The target is a DUF4258 domain-containing protein from Schaalia cardiffensis, or possibly one domain of it.

Target sequence: MPRIKRISYHGRRRAAERQISEQELLEVLNDYSLSRPAANGDRMLFEGHVHADGSRVCVVVSWPPDETDSVVVVTCWRK

The binder is a nanobody, numbered sequentially along its chain rather than by an antibody scheme.

Starting sequence: QVQLQESGGGLVQPGGSLRLSCAASGTIISLHALGWYRQAPGKERELVASILRSGFTPYAESVEGRFTISRDNVKNTLYLQMNSLKPEDTAMYYCRDYYTNSWGQGTQVTVSS

Backbone model:
Amino acid sequence: MPRIKRISYHGRRRAAERQISEQELLEVLNDYSLSRPAANGDRMLFEGHVHADGSRVCVVVSWPPDETDSVVVVTCWRK
Amino acid sequence: QVQLQESGGGLVQPGGSLRLSCAASGTIISLHALGWYRQAPGKERELVASILRSGFTPYAESVEGRFTISRDNVKNTLYLQMNSLKPEDTAMYYCRDYYTNSWGQGTQVTVSS
């Protein structure tokens, strides 16, 4: 599973605005139902259900990961 | 120096299967994250699948359930098993070593309708 290296400024704003915790971001990355490349493969979208209420959360990360399998969270939203 | 050589492409009917190979030299692929990309005529190159150092294997939605990325560390070779091929899978396929940012020359896959 990819690790979160950090959450970008925009990612933190979106997470706070949409009440998405770092734990929910990790839940999606660890157990997604869908993945989709974006930005010509420089980003990856992951979508999954979160434990708290079963809602679908989308997370966009930098791609590819670095040599520690770590990514930067770019943005997120709740479907 | 790092060299990646794709093979296994060809012409196949819809519903068919192909296995692409990417033989690596000058690097040890078990220590790296790798990916398969494709580019169809008139389209931008797109990521198809990745395999991380940890063994994590995310896929593009359009190929999930049909394609499998894997590697053989003894042969130092990356694979893409492609099943249930569709005309929209027609493209030049490239392997990439993420850590060295090295690309292969590509192998053509053509799925005729």

The site spans strands and loops of the target. It offers aromatic and nonpolar surface at Tyr32, Met44, Phe46 and Trp63, bordered by an acidic stretch holding Asp66, Glu67 and Asp69. The nanobody approaches mainly through CDR2, with help from CDR3 and the framework. All structures and effects on binding here are judgments from a computer model, not measurements. Every substitution is made in the binder, starting from the running best.

Trial 1 puts alanine in place of Leu52 in CDR2 and aspartate in place of Tyr99 in CDR3. Leu52 lies against the target's Trp63, Pro65 and Asp69, and Tyr99 against its Asp66 and Glu67. The predicted call is greatly enhanced binding, so this becomes the running best. Ala52 still meets Trp63 and Pro65, while the binder's Ala33 reaches the target's Pro64 and its Tyr37 hydrogen-bonds to the backbone of the target's Asn40. Less bulk may allow closer seating. Asp99 sits near the like-charged Glu67, which does not explain a gain.

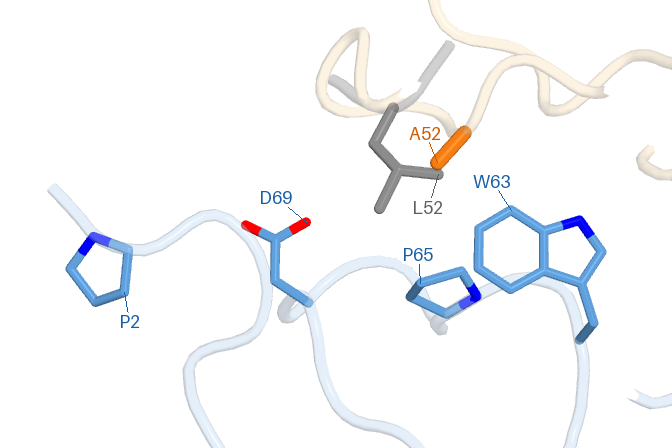
Alanine in place of Leu52 near Trp63, Pro65 and Asp69, with the old side chain gray, the new one orange and target residues blue. Here and below, any dashes link polar atoms that lie close in one sampled model; a bond that most other predictions lack is treated as absent in the text.

Trial 2 puts tryptophan in place of Ser54, which grazes the target's Arg3 and Asp69, and arginine in place of Pro58, which rests on its Met44, Phe46 and Trp63. Relative to the running best, this probably binds far worse. The model finds no reliable arrangement for the complex. A long, charged side chain plausibly suits that nonpolar patch poorly, though the tryptophan may contribute.

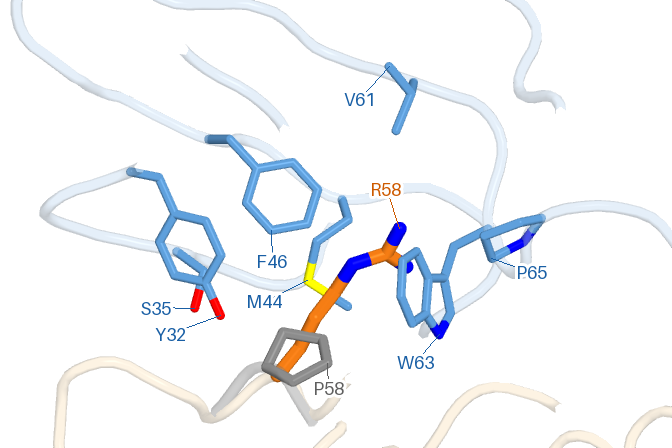
Arginine in place of Pro58, overlaid on the earlier pose near Met44, Phe46 and Trp63.

Trial 3 puts aspartate in place of Ser50 and glycine in place of Pro58. Both old residues touch the target's Trp63, the serine through a hydrogen bond. With these in place, predicted binding is much weaker, and the docking is uncertain. Burying a carboxylate is costly, and glycine lacks proline's surface and stiffness, so either could be responsible.

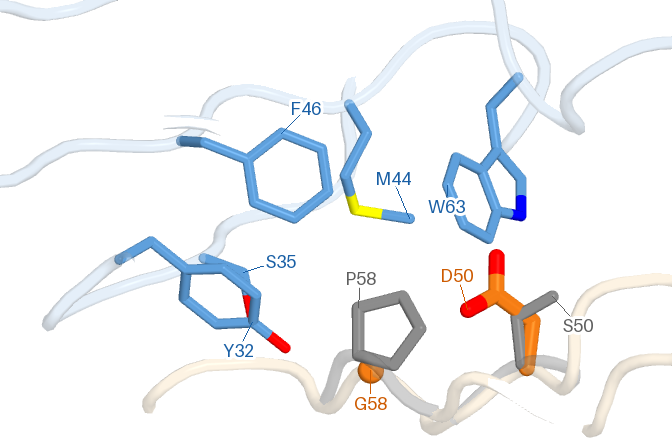
Aspartate at 50 and glycine at 58, overlaid on the earlier pose near Phe46 and Trp63.

Trial 4 revisits those neighbors of the target's Trp63, with tryptophan in place of Ser50 and leucine in place of Pro58. The computed verdict is strongly destabilizing for binding. No dependable pose emerges. Both replacements are hydrophobic, which suggests that shape matters here as well as nonpolar character.

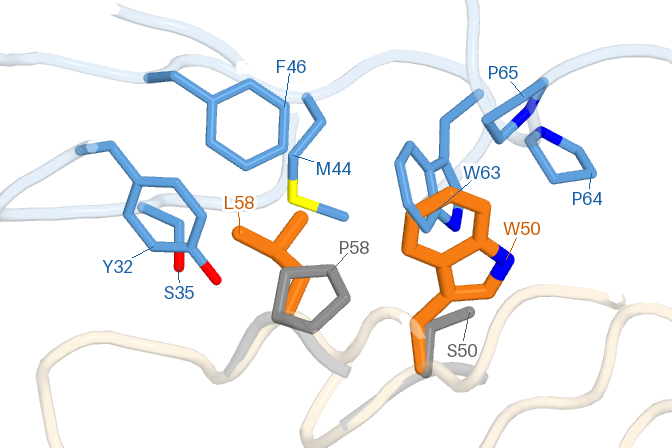
Tryptophan at 50 and leucine at 58, overlaid on the earlier pose near Met44, Phe46 and Trp63.

Trial 5 puts tyrosine in place of Arg53 and glutamate in place of Ser54. The arginine hydrogen-bonds to the backbone of the target's Pro65 and leans on Glu67, while the serine skims the target's Asp69. The prediction is sharply reduced binding, with no settled pose. Removing a positive charge and adding a negative one beside an acidic loop likely causes repulsion.

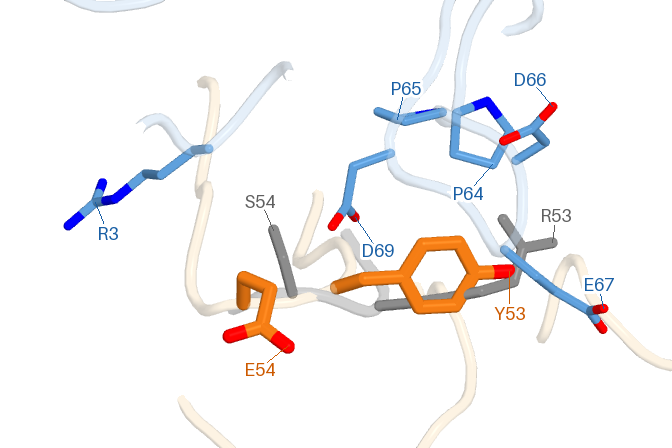
Tyrosine at 53 and glutamate at 54, overlaid on the earlier pose near Pro65, Glu67 and Asp69.

Trial 6 puts asparagine in place of the lightly engaged Ser54 and tryptophan in place of Phe56, which nestles among the target's Arg3, Ile4, Tyr32, Phe46 and Trp63. This probably binds about as well as the running best, which stands. Asn54 hydrogen-bonds to the target's Asp69 and Arg3 backbone. Trp56 keeps the old contacts, reaches Pro65 and hydrogen-bonds to Tyr32. These additions bring no evident net benefit.

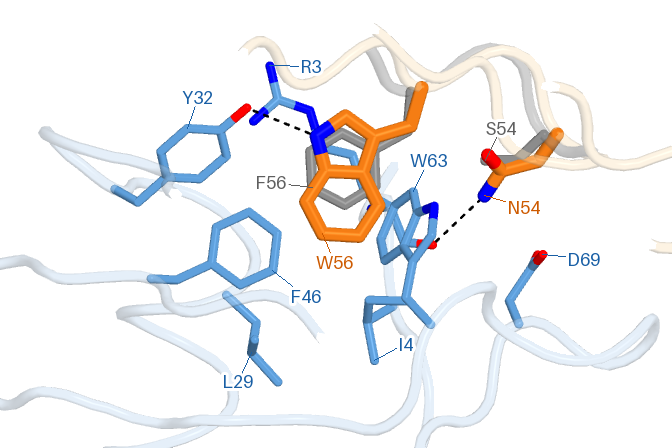
Asparagine at 54 and tryptophan at 56 near Arg3, Tyr32, Trp63 and Asp69.

Trial 7 puts methionine in place of Ser54, at the edge of the target's Arg3 and Asp69, and phenylalanine in place of Tyr59, whose backbone hydrogen-bonds to the target's Ser35. With this pair, predicted binding is stronger, and both are carried forward. Met54 lies against the target's Ile4, Pro65 and Asp69, and Phe59 keeps the backbone bond. The binder's Tyr98 gains contact with the target's Gly41, while Phe56 loses touch with Arg3. Fuller packing at 54 may help, though neither substitution is tested alone.

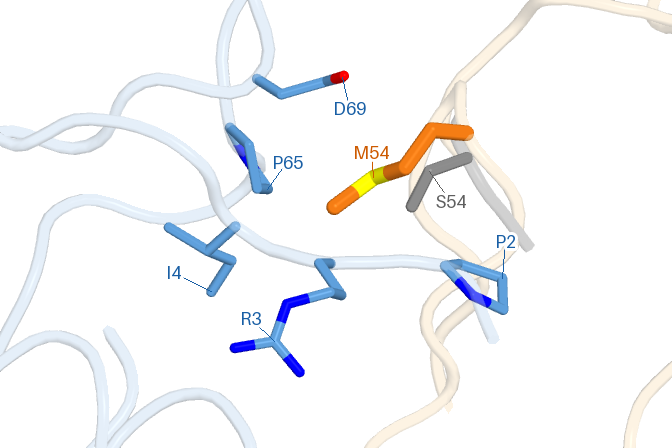
Methionine in place of Ser54 near Ile4, Pro65 and Asp69.

Trial 8 puts leucine in place of Phe56, now among the target's Pro2, Ile4, Tyr32, Phe46 and Trp63, and alanine in place of Thr57, which brushes Tyr32. The modelled verdict is heavily destabilizing, and the binder cannot be placed with confidence. Both side chains shrink, but the pairing hides which loss matters.

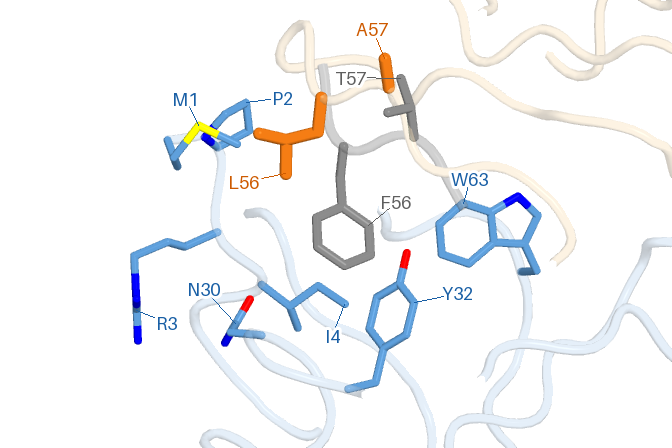
Leucine at 56 and alanine at 57, overlaid on the earlier pose near Ile4, Tyr32 and Trp63.

Trial 9 puts asparagine in place of Gly55, in faint contact with the target's Pro2, and tyrosine in place of Pro58, on its Met44, Phe46 and Trp63. The predicted call is greatly reduced binding, without a trustworthy pose. Tyrosine may fit the proline's seat badly, or the loop may need glycine's backbone freedom.

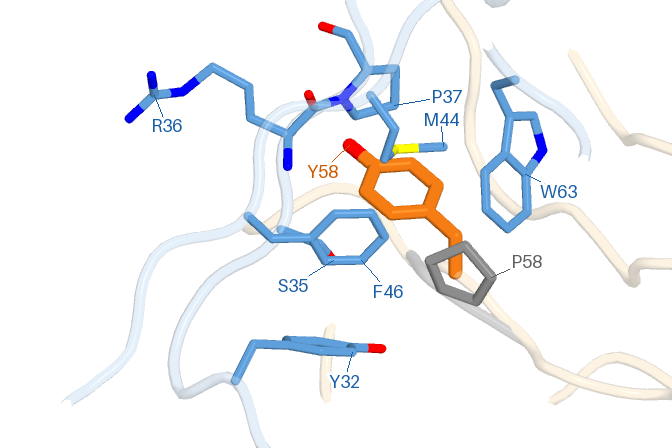
Tyrosine in place of Pro58, overlaid on the earlier pose near Met44, Phe46 and Trp63.

Trial 10 puts alanine in place of Phe59, backbone-bonded to the target's Ser35, and isoleucine in place of CDR3's Arg96, which forms a salt bridge with the target's Asp42. Relative to the running best, this probably binds far worse. Its placement is unresolved. Isoleucine cannot make the salt bridge, and losing the ring at 59 might also unsettle CDR2.

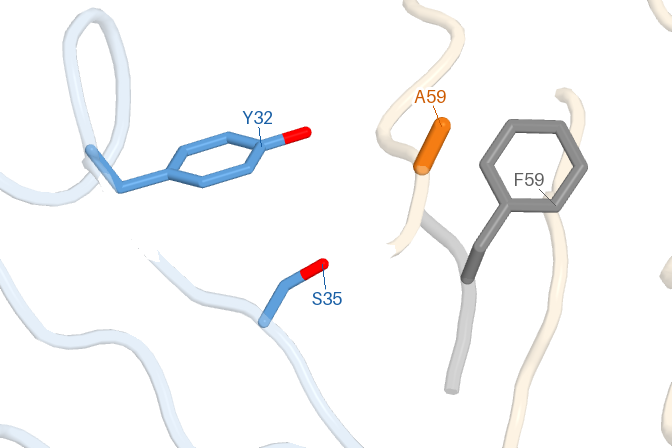
Alanine in place of Phe59 near Tyr32 and Ser35.

Trial 11 puts aspartate in place of Ile28, a CDR1 residue with no lasting target contact, and asparagine in place of Met54, which touches the target's Ile4, Pro65 and Asp69. With these in place, binding is predicted to be stronger, making this the running best. Asn54 hydrogen-bonds to the target's Asp69 and Arg3 backbone and touches Pro2. The binder's Arg53 and Phe56 regain contact with Glu67 and Arg3, respectively. The amide plausibly suits these polar partners, but it brought no net gain in trial 6, and Asp28, though still off the interface, may act indirectly.

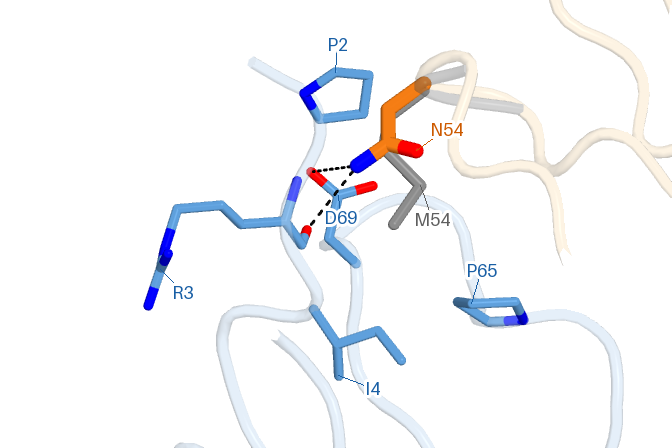
Asparagine in place of Met54 near Pro2, Arg3 and Asp69.

Trial 12 puts serine in place of Thr57, just reaching the target's Tyr32, and glycine in place of Arg96, the partner of its Asp42. The computed verdict is strongly destabilizing, with no convincing pose. Loss of the salt bridge, shared with trial 10, is a likely cause.

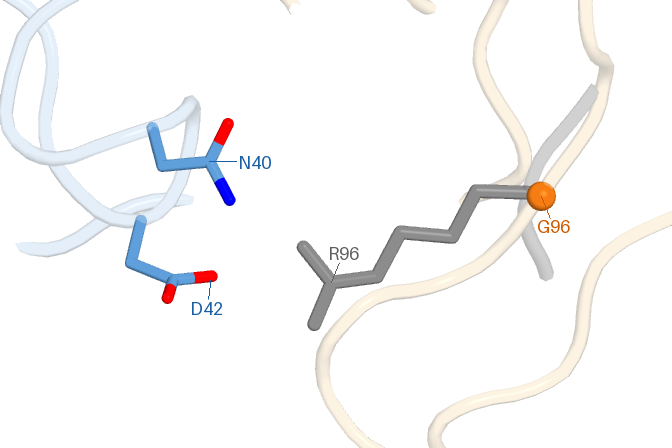
Glycine in place of Arg96, overlaid on the earlier pose near Asn40 and Asp42.

Trial 13 puts leucine in place of Phe56, in the target's hollow around Tyr32, and tyrosine in place of Phe59, beside its Ser35. The prediction is essentially unchanged binding, and the running best stays. Leu56 keeps the target's Ile4, Tyr32 and Trp63 but loses Pro2, Arg3 and Phe46, while Tyr59 keeps the backbone bond. Leucine is evidently tolerable here, so the drop in trial 8 may reflect Ala57 or the different surrounding sequence.

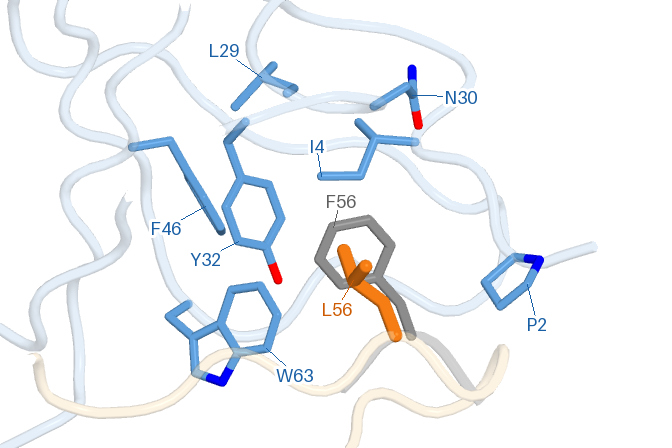
Leucine in place of Phe56 near Ile4, Tyr32, Phe46 and Trp63.

Trial 14 puts lysine in place of Pro58, on the target's nonpolar patch, and tyrosine in place of Phe59, bonded to its Ser35. This probably binds far worse than the running best. The binder adopts a different pose, in which neither residue stays in contact with the target. Since Tyr59 is tolerated elsewhere, lysine is the likelier cause.

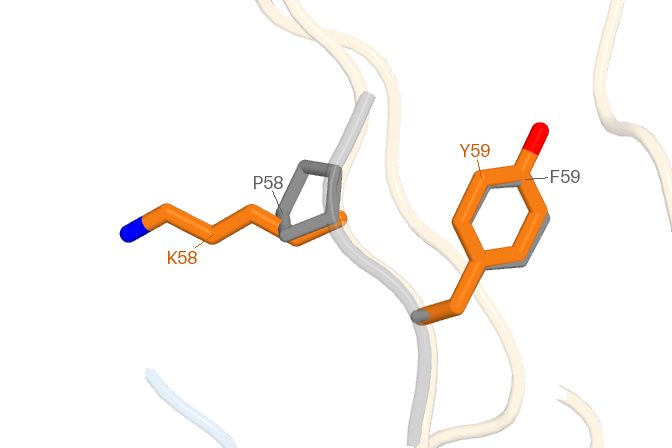
Lysine at 58 and tyrosine at 59, with the old binder overlaid on the new pose and no target residue close enough to draw.

Trial 15 puts leucine in place of Pro58, beside the target's Trp63, and threonine in place of Tyr98, which touches its Gly41 and Pro64 and hydrogen-bonds to the Gly41 backbone. With both present, expected binding is much weaker, and the docking is unreliable. Threonine is probably too short to reach those partners, and leucine at 58 also accompanied the drop in trial 4.

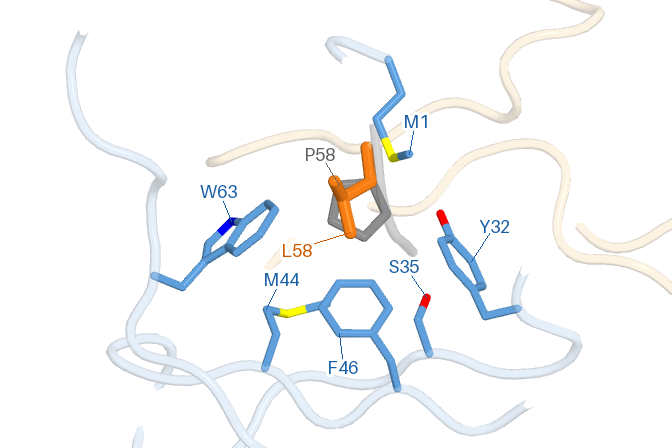
Leucine in place of Pro58 near Met44, Phe46 and Trp63.

Trial 16 puts glycine in place of Asn54, hydrogen-bonded to the target's Arg3 and Asp69, and alanine in place of Pro58, on its Met44, Phe46 and Trp63. The modelled verdict is severely destabilizing. Gly54 only grazes the target's Pro2 and Asp69, and Ala58 keeps Trp63 alone. The binder's Tyr37 and Ser50 also lose packing, suggesting that the interface loosens beyond the substituted positions.

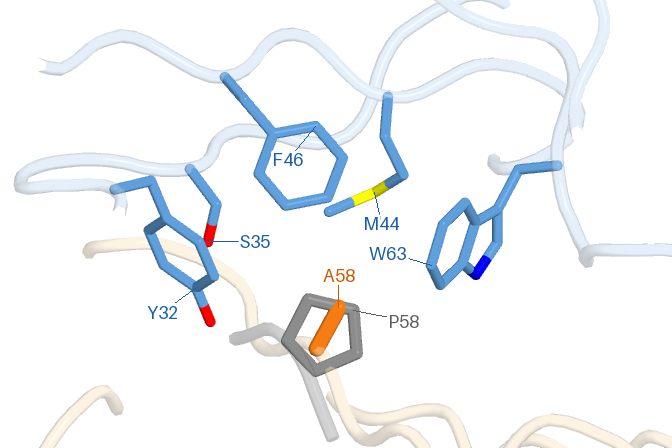
Alanine in place of Pro58 near Met44, Phe46 and Trp63.

Trial 17 puts tyrosine in place of both Ser50, hydrogen-bonded to the target's Trp63, and Asn54, bonded to its Arg3 and Asp69. The predicted call is greatly reduced binding, with no clear pose. The rings may crowd the site and disrupt those bonds.

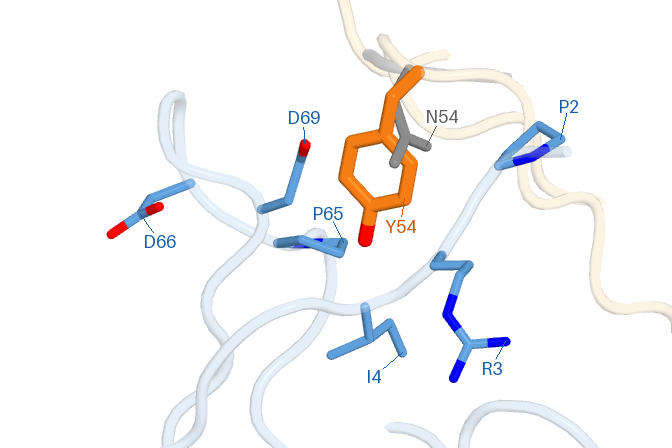
Tyrosine in place of Asn54, overlaid on the earlier pose near Arg3, Pro65 and Asp69.

Trial 18 puts glutamine in place of Asn54, between the target's Arg3 and Asp69, and isoleucine in place of Phe59, next to its Ser35. Relative to the running best, this probably binds far worse. Gln54 keeps the Asp69 bond but trades the Arg3 backbone for that of the target's Asp66. Ile59 retains its backbone bond, and the binder's Tyr98 shifts its packing from Gly41 to Trp63. These modest changes do not readily explain so large a drop.

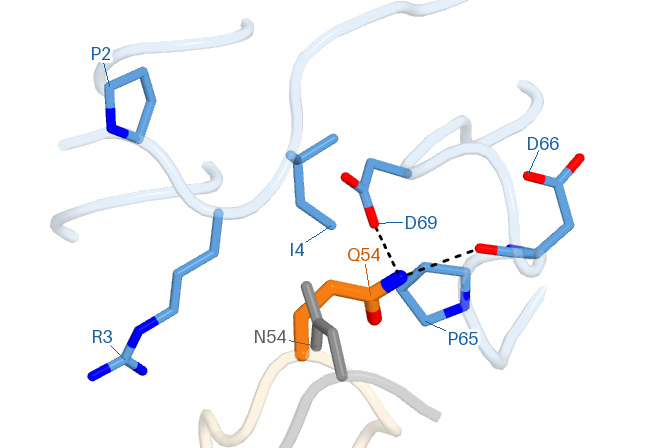
Glutamine in place of Asn54 near Arg3, Asp66 and Asp69.

Trial 19 puts threonine in place of Asn54 and glycine in place of Arg96, the binder's links to the target's Asp69 and Asp42, respectively. With these in place, predicted binding is much weaker, and no credible pose is found. The missing salt bridge is again a suspect, possibly compounded by threonine's shorter reach.

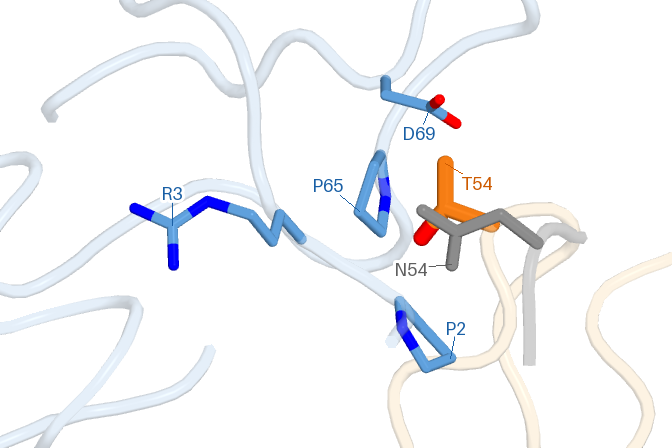
Threonine in place of Asn54, overlaid on the earlier pose near Arg3 and Asp69.

The overall best is the design from trial 11, carrying Asp28, Ala52, Asn54, Phe59 and Asp99. It is predicted to bind far better than the start, with a confidently modelled interface.

Final sequence: QVQLQESGGGLVQPGGSLRLSCAASGTDISLHALGWYRQAPGKERELVASIARNGFTPFAESVEGRFTISRDNVKNTLYLQMNSLKPEDTAMYYCRDYDTNSWGQGTQVTVSS

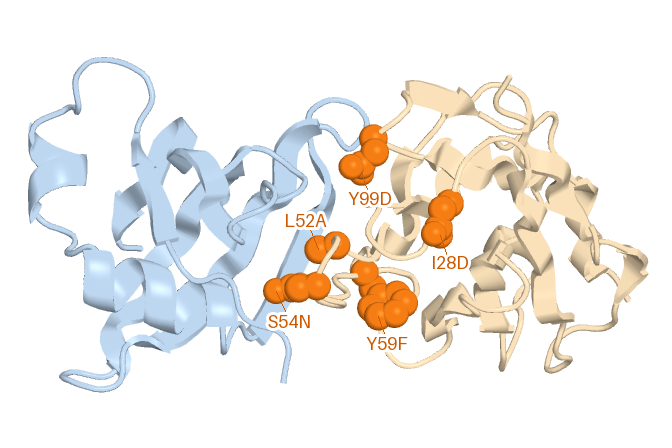
The final complex, with the target pale blue, the binder pale orange and side chains that differ from the start as orange spheres.

The predictions favor a compact CDR2 fitted around the target's Trp63, although paired substitutions leave individual credit uncertain. Proline at binder position 58 covers the target's Met44, Phe46 and Trp63, and every variant replacing it fares far worse. Serine at 50 and alanine at 52 sit alongside. Position 56 takes a hydrophobic side chain, with phenylalanine retained and tryptophan or leucine tolerated in some combinations. At 59, the favored designs keep an aromatic residue whose backbone bonds to the target's Ser35.

Around that core, the predictions favor Arg53 beside the target's acidic loop, Asn54 linking its Arg3 backbone and Asp69, Arg96 paired with its Asp42, and Tyr98 against its Gly41 and Pro64. The changes they advise avoiding are bulk or negative charge at 50, large rings or glutamate at 54, and loss of Pro58 or either arginine.